# Designing a nanobody against a PIN domain-containing protein

The target is a PIN domain-containing protein from Thermoprotei.

Target sequence: MKKISLKIDLGKYMSVKLQLDEAKKLLEEIVKELNIKSKDINESFRILNNFDEFYSYQQKKFKDYLTPDKDVSDMIKGAVVVDNLKLLKEDKKKYVVITFDRRLKEDIIIKSLKLIGYEPVIEGS

Starting nanobody, numbered sequentially along the chain: QLQLVESGGGLVQAGGSMRLSCAASRNFRLYIVGWHRQAPGKQRELVAKIGFFDTDFKDSVKGRFTISRDNTKNTVYLQMNSLKVEDTAVYYCAARRRKSSKEYWGQGTQVTVSS

Co-folded model of the target and the binder:
């Protein structure tokens, strides 16, 4: 099983870096595990399915990350999964850094990473 | 709260190299750290940044500047190679946490590139 870094910052946001197809699989697994629908998830898939267009926008604007649109009702009821996405190109491969909403339970992230073939190693402050 | 001090600036001939340091008063490894510069009569511009997973550069400095972090020394470095006269500016480091509007700034260090 391949190890992956699951990073936590002081604001308790968790982040992971994955190849594009693996990032989509992870989000699909989290959605399946939670059995939810939310705008941030739909917008995240829209961004990932249009990687090159959003990557160009991100780079042109020198953005730290992209923020998927969120529905206020999803925010109130705690159904938000994705806080932001950073799109990367390295060695001609496409990667995504997913930063999860701070209220998303750690055990859901860990379980979903394991289900797509990774062993998470928690790194942070 | 977080204090930043730049150093390493000075006078350098065009084509030369210089390394700037941004030292922090405490651990800032979870901060996004950026180098900005301001030439006389111009707006301050972000030229390089380093985050958790990546670095980014303004097009005009790509391939000439690199950025690195030494968490054991609480320091971020800007390595500037193949310097040009248009790189002359006061260079500032700035640090902020993700999702925070609070940004901490150093005092700046002068870089002068002579022909």
């Amino acid at each position: 099983m391949k190890k992956i870094s699951l990073k936590i910052d002081l604001g308790k946001y968790m982040s992971v870096k994955l190849q594009l197809d693996e990032a989509k699989k992870l989000l699909e697994e989290i959605v399946k595990e939670l059995n939810i629908k939310s705008k941030d998830i739909n917008e995240s898939f829209r961004i990932l399915n249009n990687f090159d267009e959003f990557y160009s926008y991100q780079q042109k604007k020198f953005k730290d990350y992209l923020t998927p649109d969120k529905d206020v009702s999803d925010m109130i009821k705690g159904a938000v999964v994705v806080d932001n996405l950073k799109l990367l190109k390295e060695d001609k491969k496409k990667y995504v850094v997913i930063t999860f909403d701070r209220r998303l339970k750690e055990d859901i992230i860990i379980k979903s990473l394991k289900l797509i073939g990774y062993e998470p190693v928690i790194e942070g402050s | 709260q977080l204090q930043l001090v730049e150093s390493g600036g000075g006078l350098v001939q065009a084509g030369g190299s210089m390394r700037l340091s941004c030292a922090a008063s405490r651990n800032f490894r979870l901060y996004i750290v950026g180098w900005h510069r301001q030439a006389p009569g111009k707006q301050r511009e972000l030229v390089a940044k380093i985050g958790f997973f990546d670095t980014d550069f303004k097009d005009s400095v790509k391939g000439r500047f690199t950025i690195s972090r030494d968490n054991t020394k609480n320091t971020v470095y800007l390595q500037m190679n193949s310097l040009k006269v248009e790189d002359t500016a006061v260079y500032y480091c700035a640090a902020r946490r993700r999702k925070s509007s609070k940004e901490y700034w150093g005092q700046g260090t002068q870089v002068t590139v002579s022909s």

All structures here are modeled, and every effect on binding is predicted rather than measured.

## The arginines of CDR3

The first step replaces R with N at position 98, in the nanobody's third binding loop (CDR3), and predicted affinity decreases. Neither version can be placed reliably on the target, so contacts cannot explain the difference. The starting sequence remains the working design, the one on which each new replacement is made.

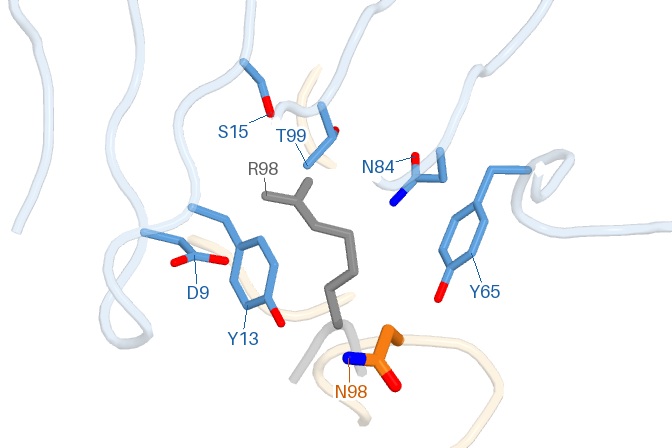
R to N at binder position 98, with the old side chain in gray, the new one in orange, and target residues including Y13, Y65, N84 and T99 in blue. Each close-up shows one of several predicted models, with close polar atoms joined by dashes; only those that persist from model to model count as bonds in the text.

R to Y at position 96 also ranks lower and is dropped. The binding geometry is still uncertain, leaving no structural explanation.

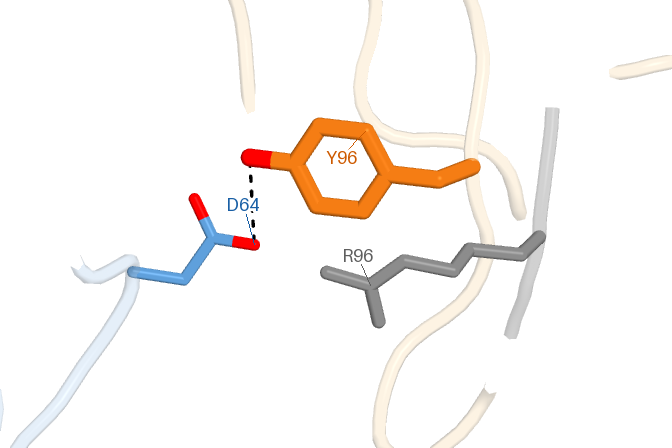
R to Y at binder position 96, beside target D64.

With R to K at position 97, the prediction is essentially unchanged. The model does place this variant, with the lysine resting against target L10, but that brings no clear advantage and R97 stays.

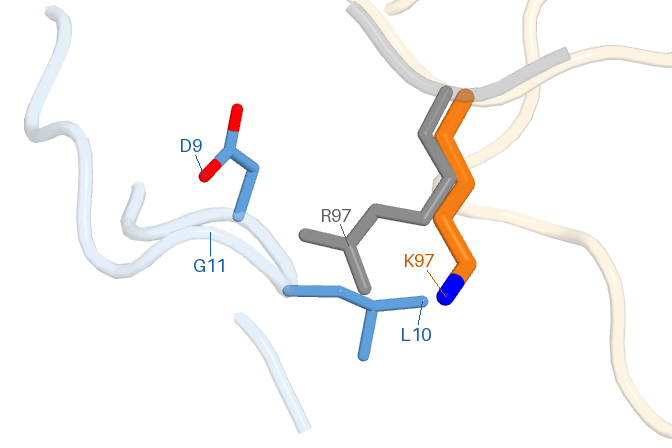
R to K at binder position 97, near target D9, L10 and G11.

## CDR1 and the target loop at L10

L to D at position 30, in CDR1, is predicted to boost binding. Where the leucine had no dependable placement, the aspartate lies against target L10 and hydrogen-bonds to its backbone. A carboxylate can accept a hydrogen bond from a backbone amide, which a leucine side chain cannot do, and this may help anchor the loop. D30 enters the working design.

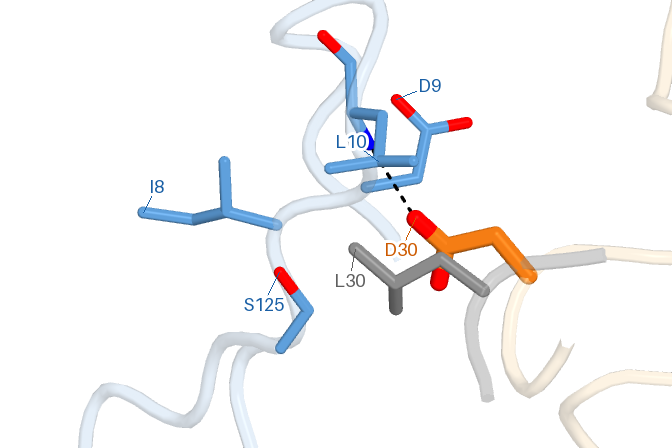
L to D at binder position 30, with target I8, D9, L10 and S125.

## CDR2 around target F62

Next comes D to L at position 56, in CDR2, and predicted affinity decreases sharply. The aspartate forms a salt bridge with target K86, hydrogen-bonds to target Q59 and sits against target F62. Leucine has a similar shape but can make neither polar interaction, which may be why the model no longer settles on a binding position. D56 is retained.

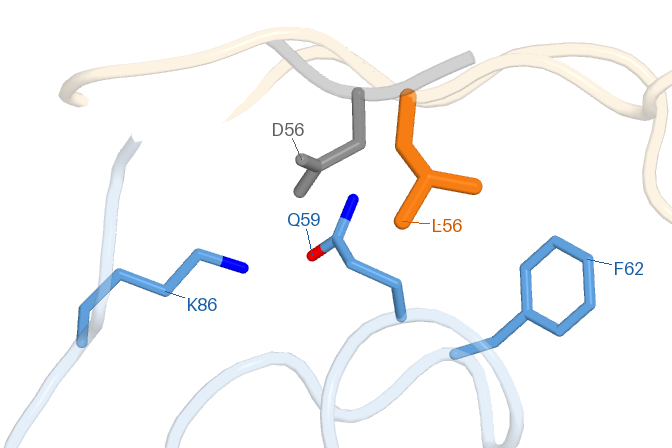
D to L at binder position 56, among target Q59, F62 and K86.

D to T at position 56 comes out behind as well, though by less, and is set aside. Its placement is also uncertain. Threonine can form hydrogen bonds but has no charge to offer target K86, suggesting that polarity alone is not enough here.

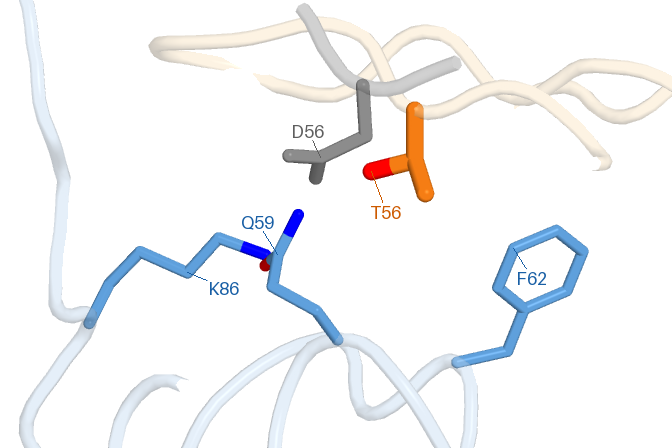
D to T at binder position 56, with target Q59, F62 and K86.

One residue along, F to Y at position 57 ranks about level with the working design. Either ring only grazes target F62, so the added hydroxyl seems to have little to do. A hydrogen bond appears between binder D30 and target S125 without moving the result, and F57 stays.

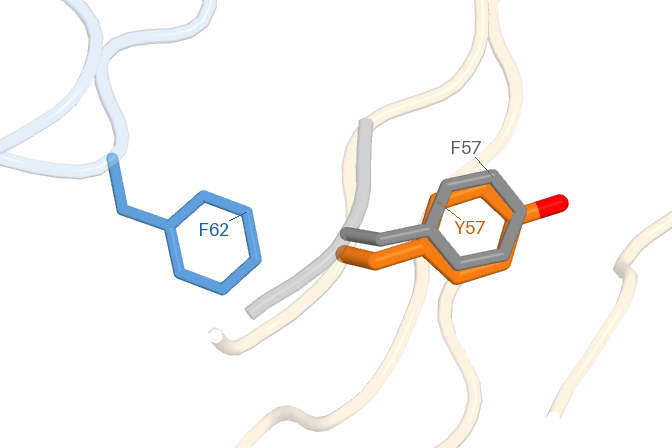
F to Y at binder position 57, next to target F62.

## Further along CDR3

S to L at position 101 makes no appreciable difference to the prediction and is not kept. Neither side chain holds a lasting contact with the target, so the extra hydrophobic surface apparently finds no partner.

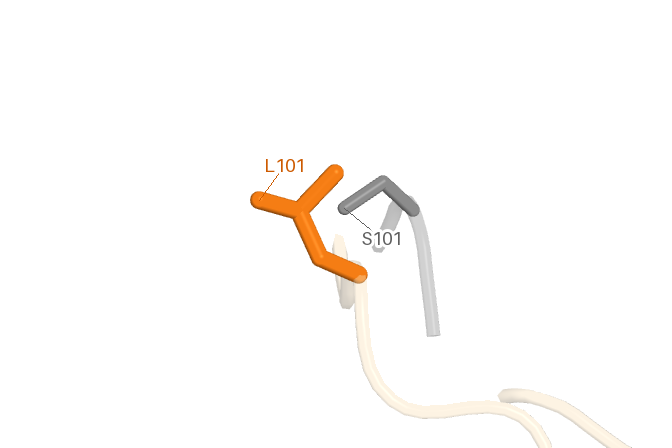
S to L at binder position 101, with no target residue close enough to draw.

K to S at position 99 is strongly disfavored by the calculation. On the target, the lysine pairs with D83, leans on Y13 and makes a backbone hydrogen bond with Y65. The serine variant has no reliable bound arrangement. A short, neutral side chain probably gives up both the salt bridge and the contact with the ring, and the working design keeps K99.

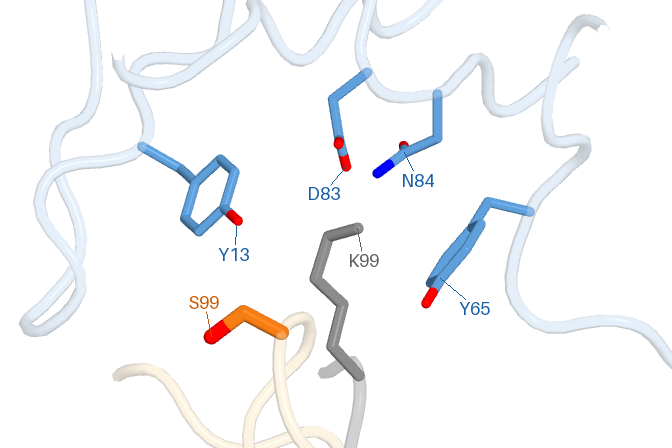
K to S at binder position 99, with target Y13, Y65, D83 and N84.

## The target's strands and its loop at D64

F to E at position 53, in CDR2, is predicted to diminish binding greatly. The phenylalanine covers a patch of target strands made of K7, S15, V16, K17 and V97, whereas the glutamate variant cannot be positioned with confidence and is discarded. The lysines might seem to invite an acid, but their long hydrocarbon stems, together with the valines, plausibly make a better seat for a ring.

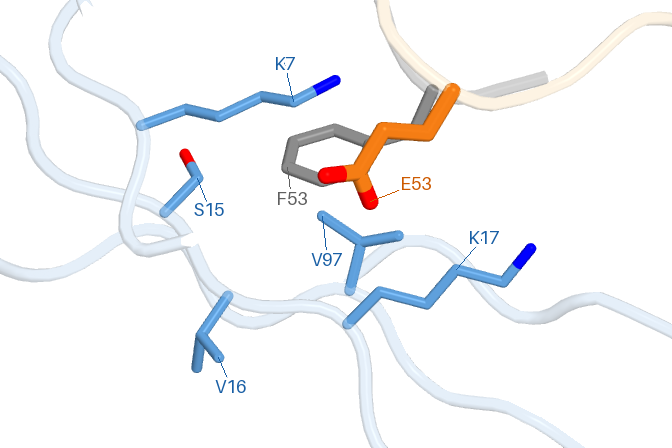
F to E at binder position 53, laid onto the earlier design's pose, with target K7, S15, V16, K17 and V97.

Back in CDR3, R to D at position 96 ranks far lower, so R96 remains. The arginine forms a salt bridge with target D64. The aspartate variant yields no trustworthy complex to inspect, but reversing the charge would be expected to turn that attraction into repulsion.

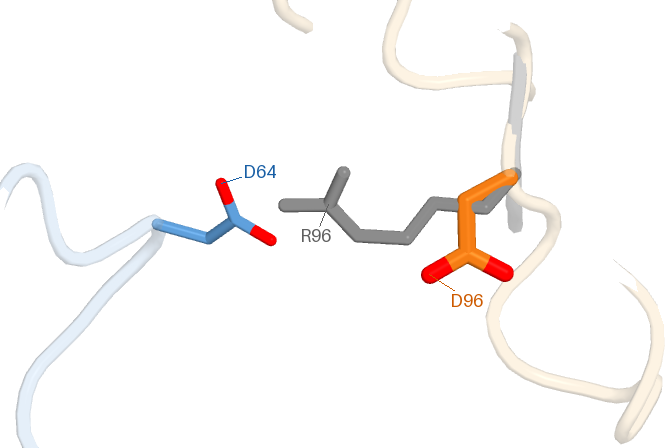
R to D at binder position 96, overlaid on the earlier design's pose beside target D64.

With F to W at position 53, predicted affinity increases substantially. Tryptophan keeps the phenylalanine's contacts with target K7, S15, V16, K17 and V97, and adds a hydrogen bond to S15. Its indole offers both a broader flat face and an NH donor, which likely suits this mix of nonpolar surface and a polar serine. W53 joins D30 in the working design.

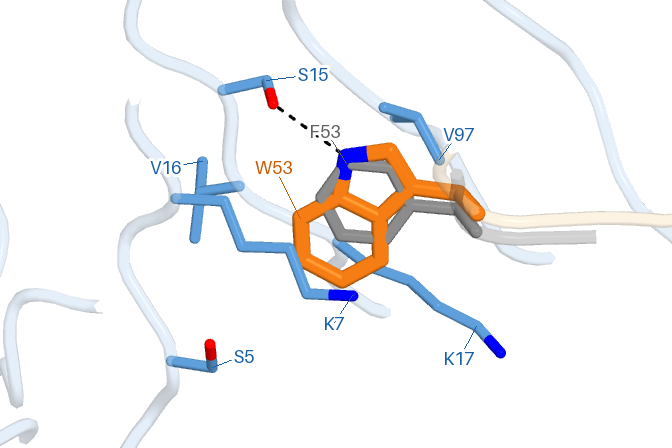
F to W at binder position 53, against target S5, K7, S15, V16, K17 and V97.

## CDR3 near target Y13 and Y65

R to Y at position 98 comes out ahead in the prediction and is carried forward. The arginine touches and hydrogen-bonds to target T99. Tyrosine gives up that bond but nestles among target Y13, Y65, D83, N84 and T99, forming hydrogen bonds to D83 and N84. A ring tipped with a hydroxyl seems well matched to these aromatic and polar neighbors.

The rest of the interface adjusts too, which may contribute. Binder D30 gains a salt bridge with target K7 and trades its close fit against target L10 for one against S125, while binder K58 reaches target F62. Binder R29 loses contact with target S125, as does binder I32 with target D64.

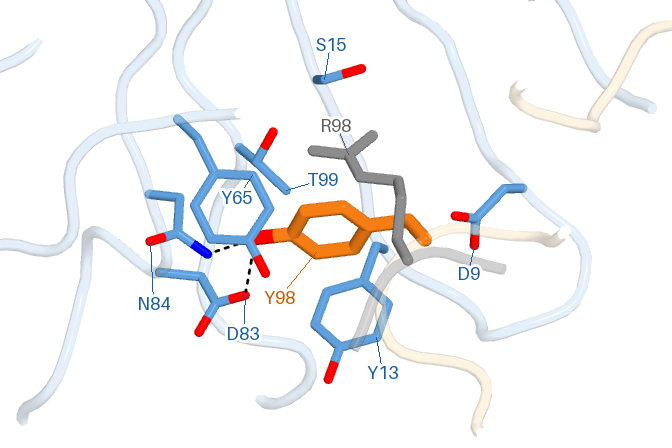
R to Y at binder position 98, among target residues including Y13, Y65, D83, N84 and T99.

The following step, Y to H at position 98, is disfavored by the calculation. Histidine preserves the hydrogen bonds to target D83 and N84 and still meets target Y13 and Y65, but no longer fits snugly against D83, N84 or T99. This suggests that filling the space matters alongside hydrogen bonding. Y98 stays.

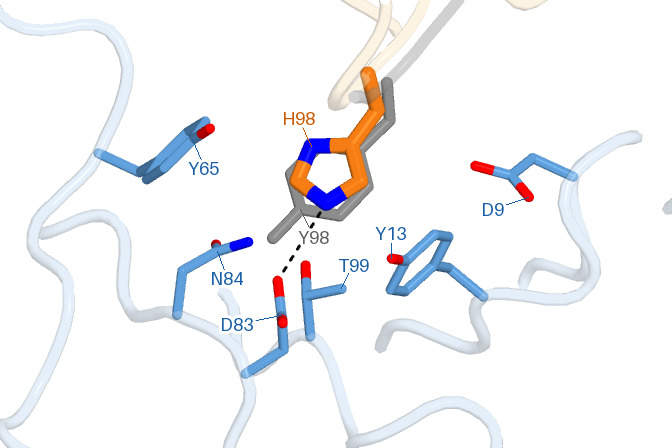
Y to H at binder position 98, with target residues including Y13, Y65, D83, N84 and T99.

## Charged and aromatic contacts across the loops

D to Y at position 56 is predicted to diminish binding and is not adopted. The aspartate's interactions with target Q59, F62 and K86 disappear, and the tyrosine finds no stable partner. The nanobody shifts: its N27 meets target L10, and its R29 touches target D9 and hydrogen-bonds to the backbone of target I8. Meanwhile, binder D30 loses its salt bridge to target K7 and its contact with S125, and binder L46 leaves target F62. The new contacts apparently do not make up for the old.

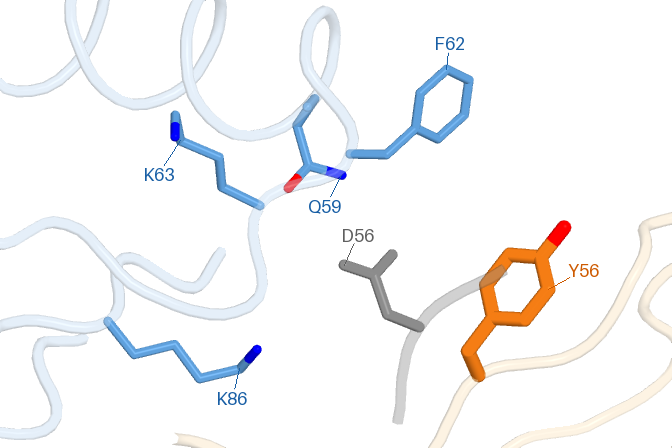
D to Y at binder position 56, with target Q59, F62, K63 and K86.

R to Y at position 96 returns, now on the updated working design, and predicted affinity holds about steady. A hydrogen bond to target D64 takes the place of the salt bridge, and binder D30 again lies close against target L10. R96 is kept. The same replacement ranks lower in the starting sequence, so a better-anchored interface may be more tolerant of losing this charge.

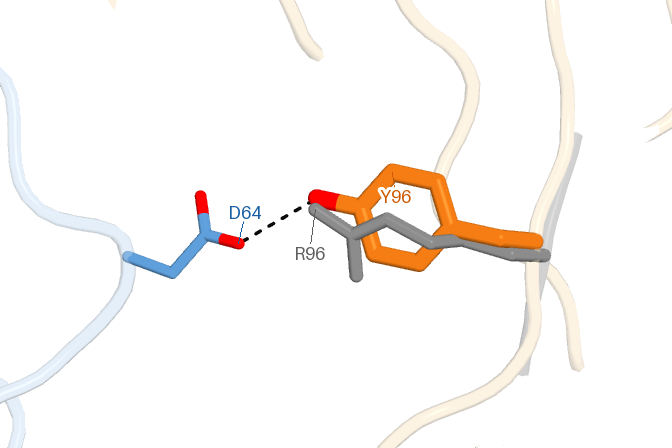
R to Y at binder position 96 in the updated design, beside target D64.

In CDR1, R to K at position 29 comes out roughly even. The arginine's salt bridge with target E123 gives way to a hydrogen bond from the lysine to the backbone of target G124 and a contact with target S125. Binder D30 also gains a hydrogen bond to that serine. The exchanges appear to cancel out, and R29 remains.

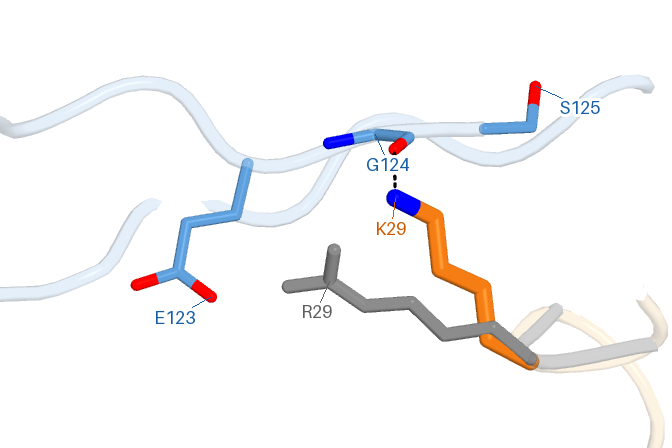
R to K at binder position 29, near target E123, G124 and S125.

W to D at position 53 falls far behind in the prediction. In the working design, tryptophan spans target S5, K7, S15, V16, K17 and V97 and hydrogen-bonds to S15. With aspartate, as with glutamate earlier, no convincing binding position emerges. Both results point to a patch that prefers a broad ring to a negative charge, and W53 is retained.

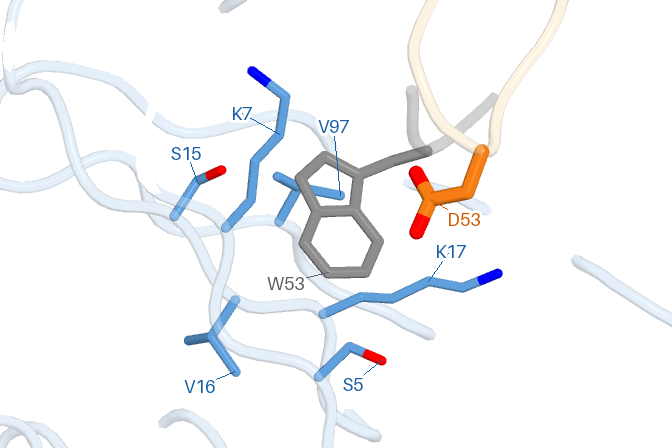
W to D at binder position 53, laid onto the earlier design's pose, with target S5, K7, S15, V16, K17 and V97.

D to L at position 56, repeated with binder W53 and Y98 in place, again ranks much lower and is dropped. This time the complex can be inspected: leucine still touches target F62, but the hydrogen bond to target Q59 and the salt bridge to target K86 are gone. Binder K49 and K58 also lose their close contact with F62. The gains elsewhere do not seem to make this aspartate dispensable.

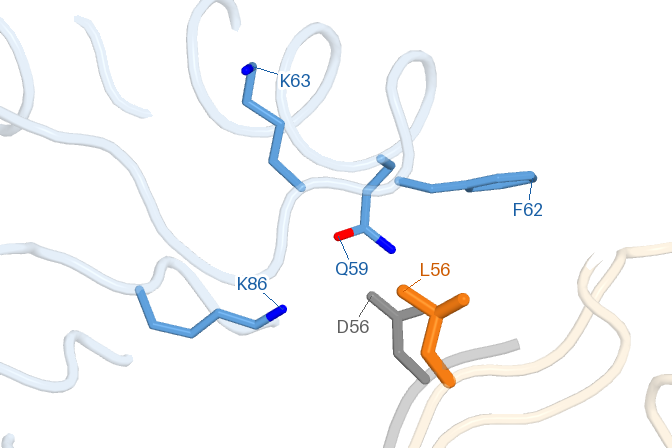
D to L at binder position 56 in the updated design, with target Q59, F62, K63 and K86.

## The whole interface

The best design in the series carries L to D at position 30, F to W at position 53 and R to Y at position 98. It ranks far higher than the start, and its interface is modeled with confidence.

Final nanobody: QLQLVESGGGLVQAGGSMRLSCAASRNFRDYIVGWHRQAPGKQRELVAKIGFWDTDFKDSVKGRFTISRDNTKNTVYLQMNSLKVEDTAVYYCAARRYKSSKEYWGQGTQVTVSS

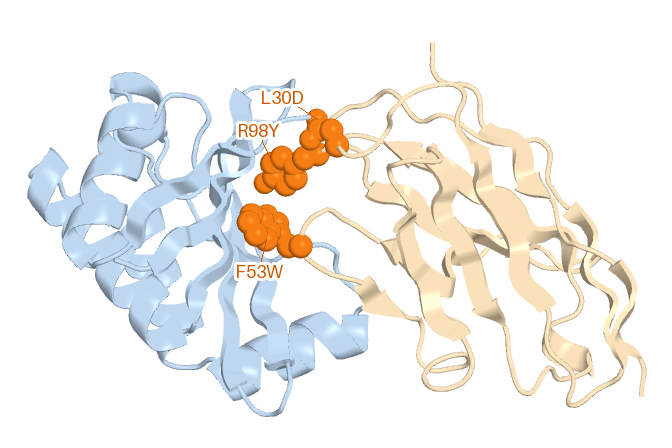
The final complex, with the target in pale blue, the binder in pale orange and the side chains that differ from the start as orange spheres.

The predictions favor large aromatic side chains that can also form hydrogen bonds at binder positions 53 and 98. At 53, tryptophan does best on the target strands around S15 and V16, well ahead of phenylalanine. At 98, tyrosine does best, lying among target Y13 and Y65 while bonding to D83 and N84.

Around these rings, the calculation favors matched charges. Binder position 56 calls for aspartate facing target K86 and Q59, position 30 for aspartate near target K7 and the L10 backbone, and position 99 for lysine opposite target D83. Position 96 suits a partner for target D64, either arginine or, in the later design, tyrosine. The replacements tried at binder positions 29, 57, 97 and 101 make little predicted difference.

The predictions argue against acids at binder positions 53 and 96, against neutral stand-ins for the aspartate at 56, and against smaller side chains such as asparagine or histidine at 98 and serine at 99.